The target is a bacterial phosphotyrosine protein phosphatase I domain-containing protein.

Target sequence: MNINFKKKKRILILCTGNSCRSQMAEGFFKKYKKDWEIKSAGIYPVALNSLAVRVMAAKGIDISGQKSKSVKKFISQSFDYVITVCDNAKESCPLFPGKAEYIHWDIEDPALVEGGTEFKFEKFMEVRNDIEKNILNFLKGIKD

Starting nanobody, numbered sequentially like the target: EVQLVESGGGLVQAGGSLRLSCVASGITFDSLMMAWYRQPPGNERDWVATIMFSYTDYADSVKGRFTVSRDNAKNTLYLQMNSLEPEDTATYYCWDFDNLIWGQGTLVTVSS

Predicted structure:
Amino acid sequence: MNINFKKKKRILILCTGNSCRSQMAEGFFKKYKKDWEIKSAGIYPVALNSLAVRVMAAKGIDISGQKSKSVKKFISQSFDYVITVCDNAKESCPLFPGKAEYIHWDIEDPALVEGGTEFKFEKFMEVRNDIEKNILNFLKGIKD
Amino acid sequence: EVQLVESGGGLVQAGGSLRLSCVASGITFDSLMMAWYRQPPGNERDWVATIMFSYTDYADSVKGRFTVSRDNAKNTLYLQMNSLEPEDTATYYCWDFDNLIWGQGTLVTVSS
């Protein structure tokens, strides 16, 4: 890659609640691409999930200061990539200005799992790892 | 009164080993998730290792050299530090994610 064509990217990660998957994705993107603009949002936002905070903290990534927010906050903004992480977000994703590439990752909602504390933690870790894998694969496909 | 107290720090030569302990007192030891952090002189606290159930994970800089463990009967979290390097010089803190408390820290100095 020629250094003269280095570009910062604007990323929006969208899920239904912006409580788990998109928040974890925001955390990983910020870790791996500190100079990019990383946003996450929800169709129907709900509070940041404490298990999401815990499983990210277990890998040394602090997302406790991130906030759940509505996709409506971003409707007038342009993005290089819009990534949806659940079917409802894919179906309800608005059209943003400009020429964003729209990408979908089919990620299980860990918040829907019932069980004991250890089982829930394991499911959140599985989803966290799946999200990191998708992000790393995505980043390898982008030549900057 | 609720406290975490670290011990086992000290001066050690490069290549040496230390075992840190973090003893919980004044609390029920029902914490699910605990971690070690360290603060090098003049720097921010950095994550070192986490333990929850049988799960452990480590910062890249310490993988293969450091081992976190716990003994619930003794309300104690441990950090075994082997093959110490001067860059490991820091104050080491334990953190309890469930009770949201820090220990007071124990200083580790690694001389070349």
């Amino acid at each position: 890659m020629n250094i003269n064509f280095k570009k910062k990217k604007r990323i929006l990660i969208l899920c239904t609640g912006n409580s788990c998957r998109s928040q974890m994705a925001e955390g990983f993107f910020k870790k791996y691409k500190k100079d990019w603009e990383i946003k996450s949002a929800g169709i129907y936002p709900v509070a940041l999930n404490s298990l999401a905070v815990r499983v990210m903290a277990a890998k040394g990534i602090d997302i406790s200061g991130q906030k759940s927010k509505s996709v409506k906050k971003f409707i007038s903004q342009s993005f290089d990539y819009v990534i949806t992480v659940c079917d409802n977000a894919k179906e309800s994703c608005p059209l943003f200005p400009g020429k964003a590439e729209y990408i979908h990752w089919d990620i299980e909602d860990p918040a829907l799992v019932e069980g004991g504390t250890e089982f829930k933690f394991e499911k959140f870790m599985e989803v966290r790892n799946d999200i990191e894998k998708n992000i790393l694969n995505f980043l390898k496909g982008i030549k900057d | 009164e609720v406290q975490l107290v670290e011990s086992g720090g000290g001066l050690v030569q490069a290549g040496g080993s230390l075992r840190l302990s973090c003893v919980a007192s004044g609390i029920t030891f029902d914490s699910l998730m605990m971690a070690w952090y360290r603060q090098p002189p003049g720097n921010e606290r950095d994550w070192v290792a986490t333990i929850m159930f049988s799960y452990t994970d480590y910062a890249d800089s310490v993988k293969g050299r450091f081992t976190v463990s716990r003994d619930n009967a003794k309300n104690t979290l441990y950090l075994q530090m082997n093959s110490l390097e001067p860059e490991d010089t820091a104050t080491y803190y334990c953190w309890d994610f469930d009770n949201l408390i820090w220990g007071q820290g124990t200083l580790v100095t690694v001389s070349s």

All structures and binding outcomes here are computer predictions, not measurements.

## Trial 1

Four binder mutations come together: leucine 32 to glutamine and methionine 33 to tyrosine in CDR1, with threonine 50 to phenylalanine and methionine 52 to tyrosine in CDR2. On the target, Leu32 grazes Arg54 and Thr117, Met33 lies against Arg54, Ala57 and Ala58, Thr50 meets Ala58, and Met52 meets Phe121.

Predicted affinity falls sharply from the starting baseline. No reliable pose emerges; the added rings may crowd the interface, but no mutation can be singled out.

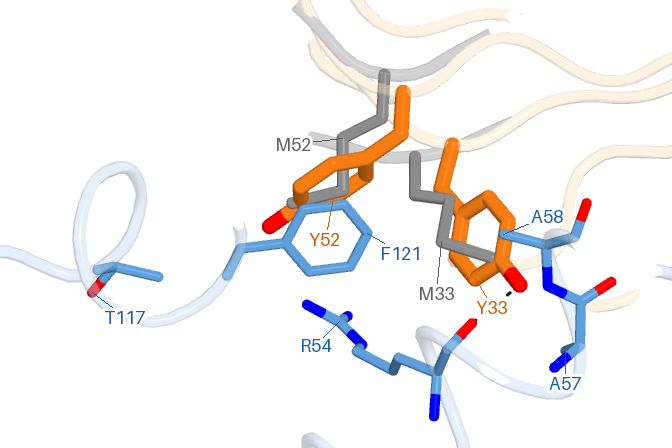
Methionine 33 to tyrosine and methionine 52 to tyrosine near target Arg54, Ala58 and Phe121, with old side chains gray, new ones orange and target residues blue. Only one of the repeated predictions is pictured each time, with dashes for its possible hydrogen bonds; the text goes by what most predictions agree on, which may be fewer bonds.

## Trial 2

Binder threonine 50, resting on target Ala58, changes to leucine. The calculation strongly disfavors this and cannot place the binder with confidence. The site probably needs threonine's small size, its hydroxyl, or both.

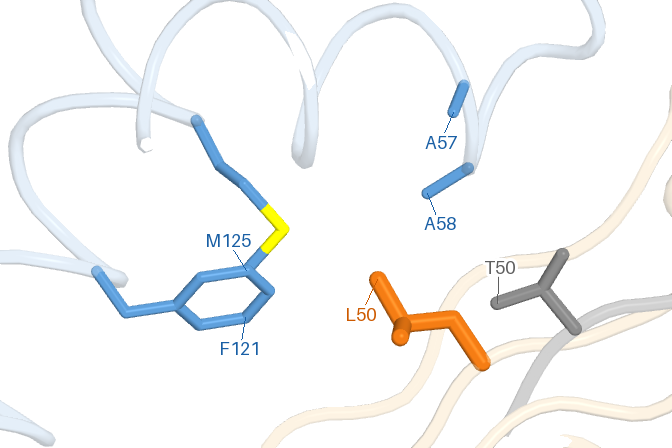
Threonine 50 to leucine near target Ala57, Ala58, Phe121 and Met125.

## Trial 3

The mutation is phenylalanine 53 to glutamate in CDR2, where the ring lies against target Glu118. It is predicted to weaken binding greatly. The pose is uncertain, but lost ring packing and repulsion from Glu118 are plausible causes.

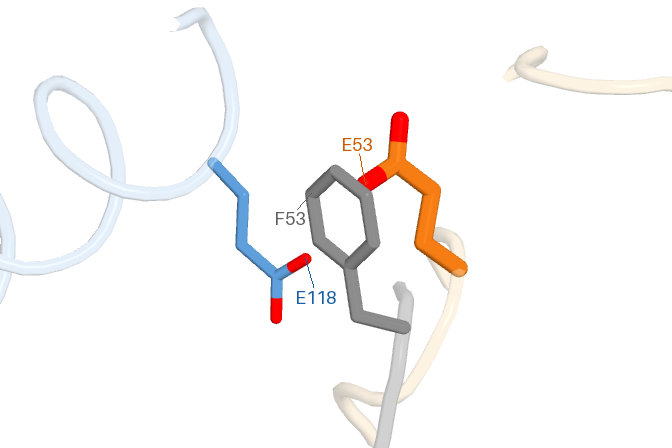
Phenylalanine 53 to glutamate beside target Glu118.

## Trial 4

Binder leucine 32, lightly touching target Arg54 and Thr117, changes to isoleucine. Predicted affinity rises, and this becomes the baseline. Ile32 keeps those faint contacts and also brushes target Phe121. Its branching may fit better, though such light contacts explain little.

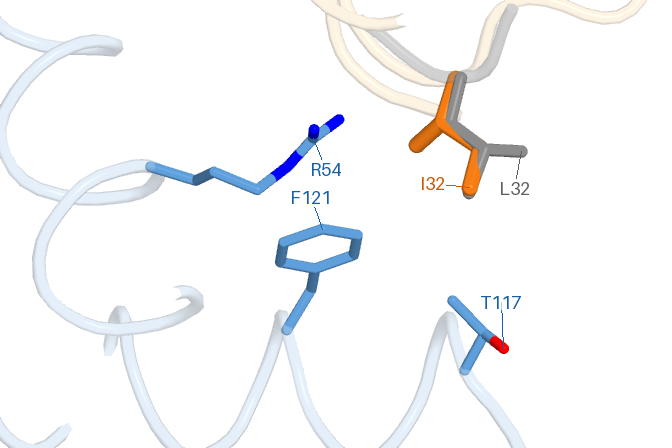
Leucine 32 to isoleucine near target Arg54, Thr117 and Phe121.

## Trial 5

Next is binder phenylalanine 53 to tryptophan. In the current baseline, Phe53 covers target Thr117, Glu118 and Phe121. Predicted affinity is essentially unchanged, and phenylalanine stays. Tryptophan covers the same residues, suggesting that either aromatic ring serves.

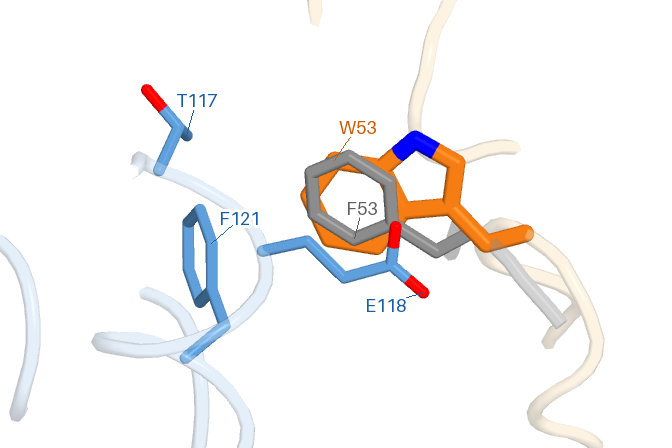
Phenylalanine 53 to tryptophan against target Thr117, Glu118 and Phe121.

## Trial 6

Binder methionine 52, which contacts target Phe121 and Met125, changes to valine. The variant comes out ahead in the prediction and becomes the baseline. Val52 retains Phe121 but no longer reaches Met125. A compact, less flexible hydrophobic side chain may sit more easily here.

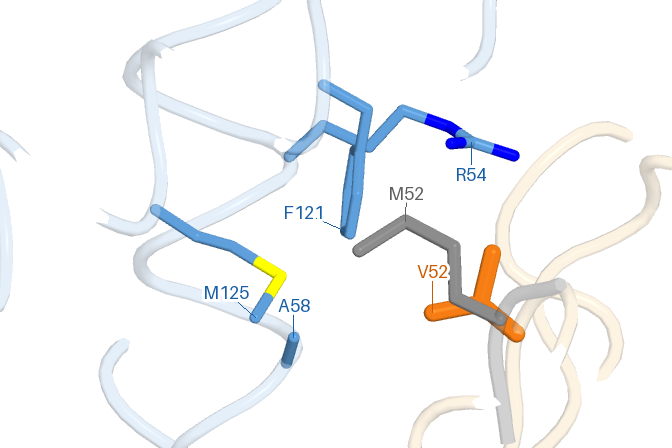
Methionine 52 to valine near target Ala58, Phe121 and Met125.

## Trial 7

The binder takes methionine 33 to tyrosine, threonine 50 to methionine, tyrosine 55 to isoleucine in CDR2, and phenylalanine 97 to aspartate in CDR3. Met33 contacts target Arg54, Ala57 and Ala58, while Thr50 touches Ala58 and now hydrogen-bonds to its backbone. Tyr55 lies on target Glu122 and Met125, and Phe97 on Ala57.

The set is predicted to destabilize the complex severely, and no dependable pose results. Methionine cannot supply threonine's hydroxyl, but any of these mutations could contribute.

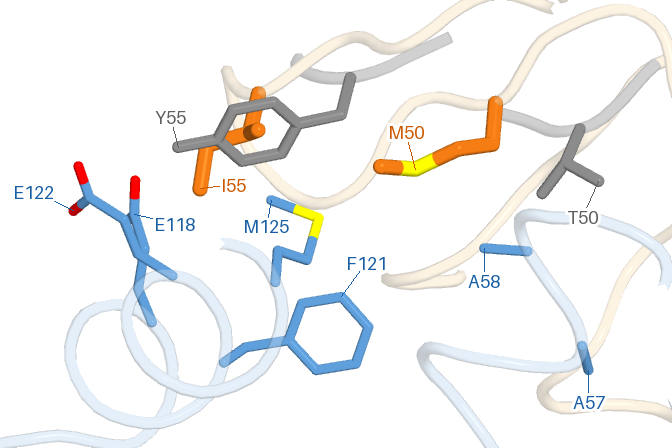
Tyrosine 55 to isoleucine and threonine 50 to methionine near target Ala58, Glu122 and Met125.

## Trial 8

Aspartate 98 in CDR3, salt-bridged to target Arg54, changes to asparagine. Predicted affinity falls. Asn98 still hydrogen-bonds to the arginine and is similar in size, so the missing charge is the likely cost.

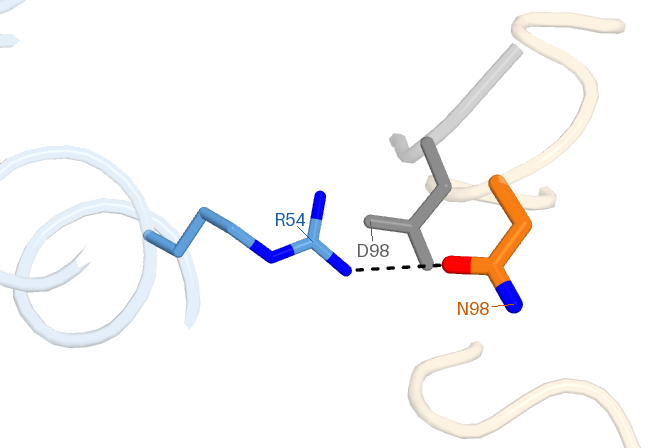
Aspartate 98 to asparagine beside target Arg54.

## Trial 9

Binder phenylalanine 53, spanning target Thr117, Glu118 and Phe121, changes to asparagine. The variant comes out behind in the prediction. Asn53 only skims Glu118. With the glutamate and tryptophan results, this suggests that broad ring packing matters and negative charge adds a further penalty.

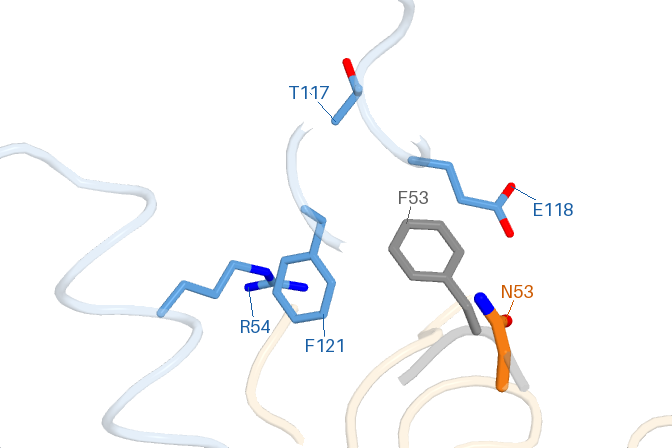
Phenylalanine 53 to asparagine near target Thr117, Glu118 and Phe121.

## Trial 10

Phenylalanine 29 in CDR1, which has no consistent target contact, changes to glutamate. The calculation favors it, making this the baseline. Glu29 has no consistent contact either, so the contacts do not explain the gain.

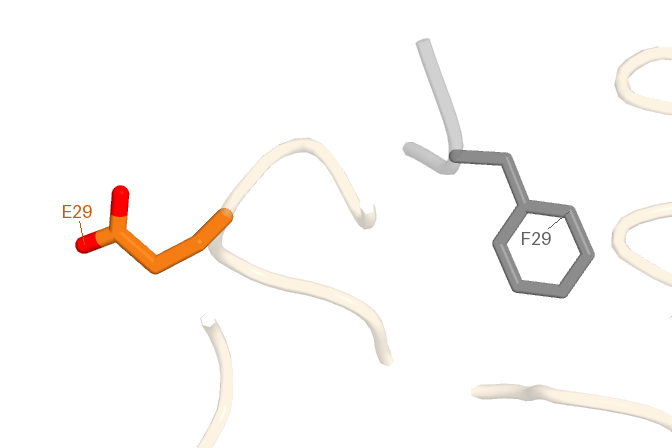
Phenylalanine 29 to glutamate, with the old binder overlaid on the new pose and no target residue close enough to draw.

## Trial 11

The binder mutations are isoleucine 32 to alanine, threonine 50 to valine, tyrosine 55 to leucine and phenylalanine 97 to aspartate. Ile32 grazes target Arg54, and Thr50 hydrogen-bonds to the Ala58 backbone. Tyr55 contacts target Met125 and hydrogen-bonds to Glu122, while Phe97 rests on Ala57.

Predicted affinity drops steeply. Ala32 meets target Phe121, and Asp97 trades Ala57 for a salt bridge to Arg54. Val50 and Leu55 stay against Ala58 and Met125, respectively, but lose their hydrogen bonds. The losses may outweigh the new charge pair, though none is isolated.

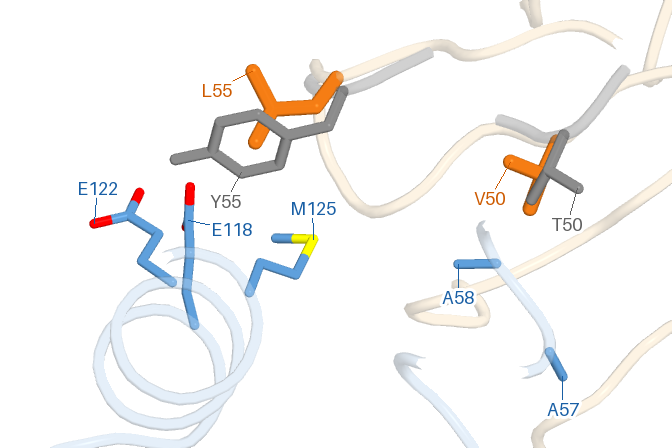
Tyrosine 55 to leucine and threonine 50 to valine near target Ala58, Glu122 and Met125.

## Trial 12

Binder valine 52, seated against target Phe121, changes to phenylalanine. This is predicted to weaken binding markedly. The ring contacts target Ala58 and Met125 instead of Phe121. It is probably too bulky for valine's place, consistent with valine's advantage over methionine.

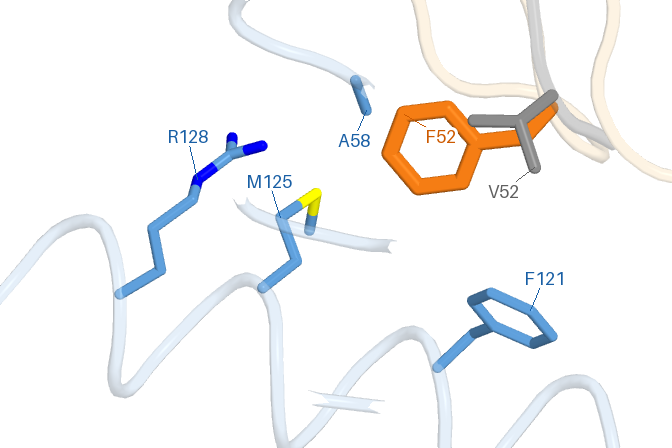
Valine 52 to phenylalanine near target Ala58, Phe121, Met125 and Arg128.

## Trial 13

CDR2 takes serine 54 to arginine, tyrosine 55 to tryptophan and aspartate 57 to glutamate, while CDR3 takes phenylalanine 97 to tyrosine. Ser54 has no regular target contact, and Tyr55 lies on target Glu122 and Met125, hydrogen-bonding to the former. Asp57 forms a salt bridge with target Lys59, and Phe97 touches Ala57.

The combination is predicted to stabilize the complex and becomes the baseline. Binder Arg54 forms salt bridges with target Glu118 and Glu122. Trp55 loses the hydrogen bond but spreads across Glu118, Phe121, Glu122 and Met125. Glu57 lies against target Ala58 and Lys59, pairing its charge with Arg128 instead. Tyr97 keeps the contact with target Ala57, which binder Met33 loses. Better charge matching and wider packing plausibly help, but the credit cannot be divided.

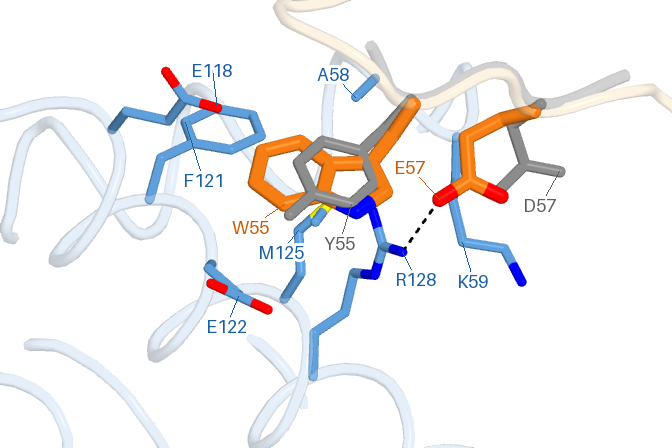
Tyrosine 55 to tryptophan and aspartate 57 to glutamate near target Lys59, Phe121, Glu122, Met125 and Arg128.

## Trial 14

The binder receives threonine 50 to leucine, phenylalanine 53 to leucine, tyrosine 97 to phenylalanine and aspartate 98 to glycine. Thr50 hydrogen-bonds to target Ala58, Phe53 covers Thr117, Glu118 and Phe121, Tyr97 touches Ala57, and Asp98 pairs with target Arg54.

The variant comes out far behind in the prediction, without a trustworthy pose. Leu50 and the loss of charge at position 98 were each disfavored earlier, so both may contribute.

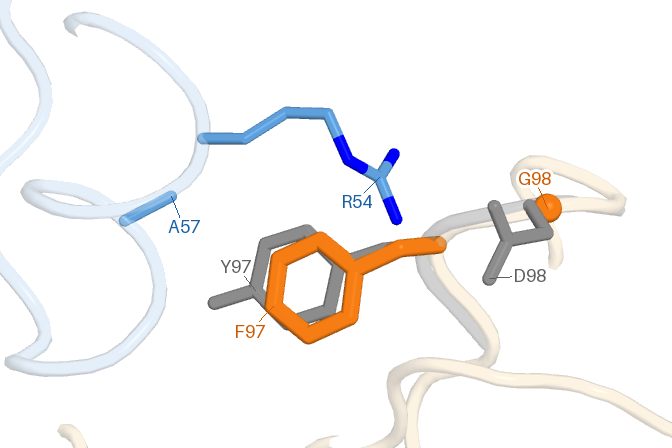
Tyrosine 97 to phenylalanine and aspartate 98 to glycine near target Arg54 and Ala57, with the variant overlaid on the earlier design's pose.

## Trial 15

This trial combines binder isoleucine 32 to valine, valine 52 to isoleucine, arginine 54 to lysine and aspartate 98 to asparagine. Ile32 brushes target Arg54, with which Asp98 forms a salt bridge. Val52 meets target Phe121, and binder Arg54 pairs with Glu118 and Glu122.

The calculation heavily disfavors the set. Val32 and Lys54 hold no lasting contacts, Asn98 only grazes target Arg54, and Ile52 reaches Met125 as well as Phe121. Binder Trp55 loses Phe121, while binder Met33 and Trp47 gain target Ala57 and Ala58, respectively. The lost salt bridges are a likely cause, though not an isolated one.

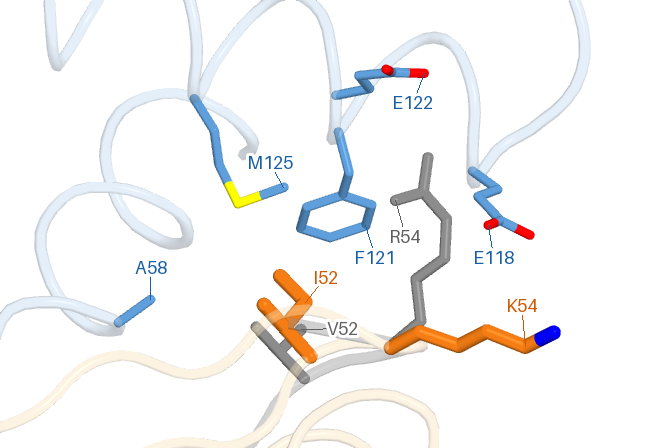
Valine 52 to isoleucine and arginine 54 to lysine near target Glu118, Phe121, Glu122 and Met125.

## Trial 16

The binder mutations are valine 52 to isoleucine, phenylalanine 53 to alanine, tryptophan 55 to phenylalanine and tyrosine 97 to glutamine. Val52, Phe53 and Trp55 all touch target Phe121. Phe53 also covers Thr117 and Glu118, Trp55 covers Glu118, Glu122 and Met125, and Tyr97 meets Ala57.

Predicted affinity falls a long way. Ile52 keeps Phe121, but Ala53 retains only Glu118, Phe55 loses Phe121, and Gln97 has no stable contact. Binder Met33 loses target Arg54, Glu57 loses Lys59, and Trp47 gains Ala58. The combined loss of aromatic surface probably matters.

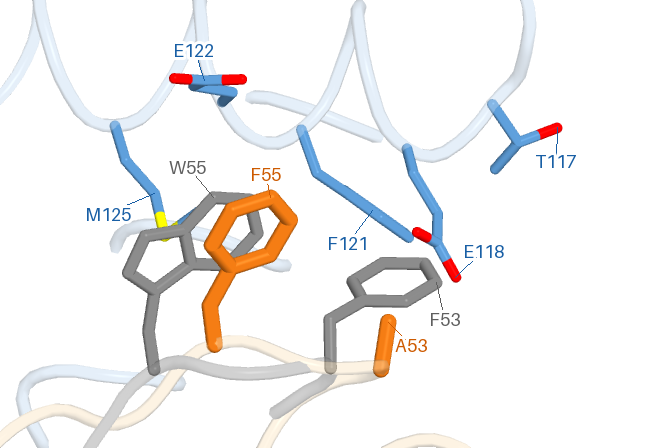
Tryptophan 55 to phenylalanine and phenylalanine 53 to alanine near target Thr117, Glu118, Phe121 and Met125.

## The final design

The best design is the trial 13 variant, with a confidently modelled interface and predicted binding far stronger than at the start. It carries the new residues Glu29, Ile32, Val52, Arg54, Trp55, Glu57 and Tyr97.

Final sequence: EVQLVESGGGLVQAGGSLRLSCVASGITEDSIMMAWYRQPPGNERDWVATIVFRWTEYADSVKGRFTVSRDNAKNTLYLQMNSLEPEDTATYYCWDYDNLIWGQGTLVTVSS

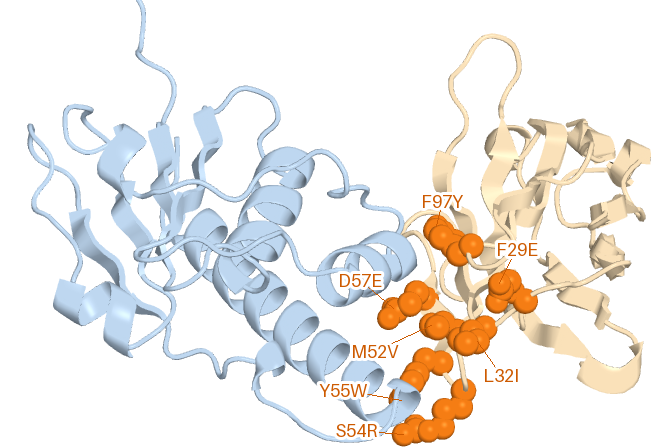
The final complex, with the target pale blue, the binder pale orange and side chains that differ from the start as orange spheres.

## What the predictions favor

Around target Phe121, the predictions favor a compact valine at binder position 52 and an aromatic ring at 53. At target Ala58, they favor keeping binder Thr50, which is small and hydrogen-bonds to the backbone. Binder Met33 and Tyr97 lie on the same helix, and framework Trp47 covers target Lys59 and Gly60, though none of these three is tested alone.

Opposite charges complete the interface. Binder Asp98 against target Arg54 has direct support. Binder Arg54 against Glu118 and Glu122, Glu57 against Arg128, and the broad Trp55 ring over Phe121 and Met125 are favored only as a group with Tyr97. Binder Ile32 and Glu29 also help, for unclear reasons.

The predictions argue against bulk at binder positions 50 and 52, small polar or acidic residues at 53, and removing the negative charge at 98.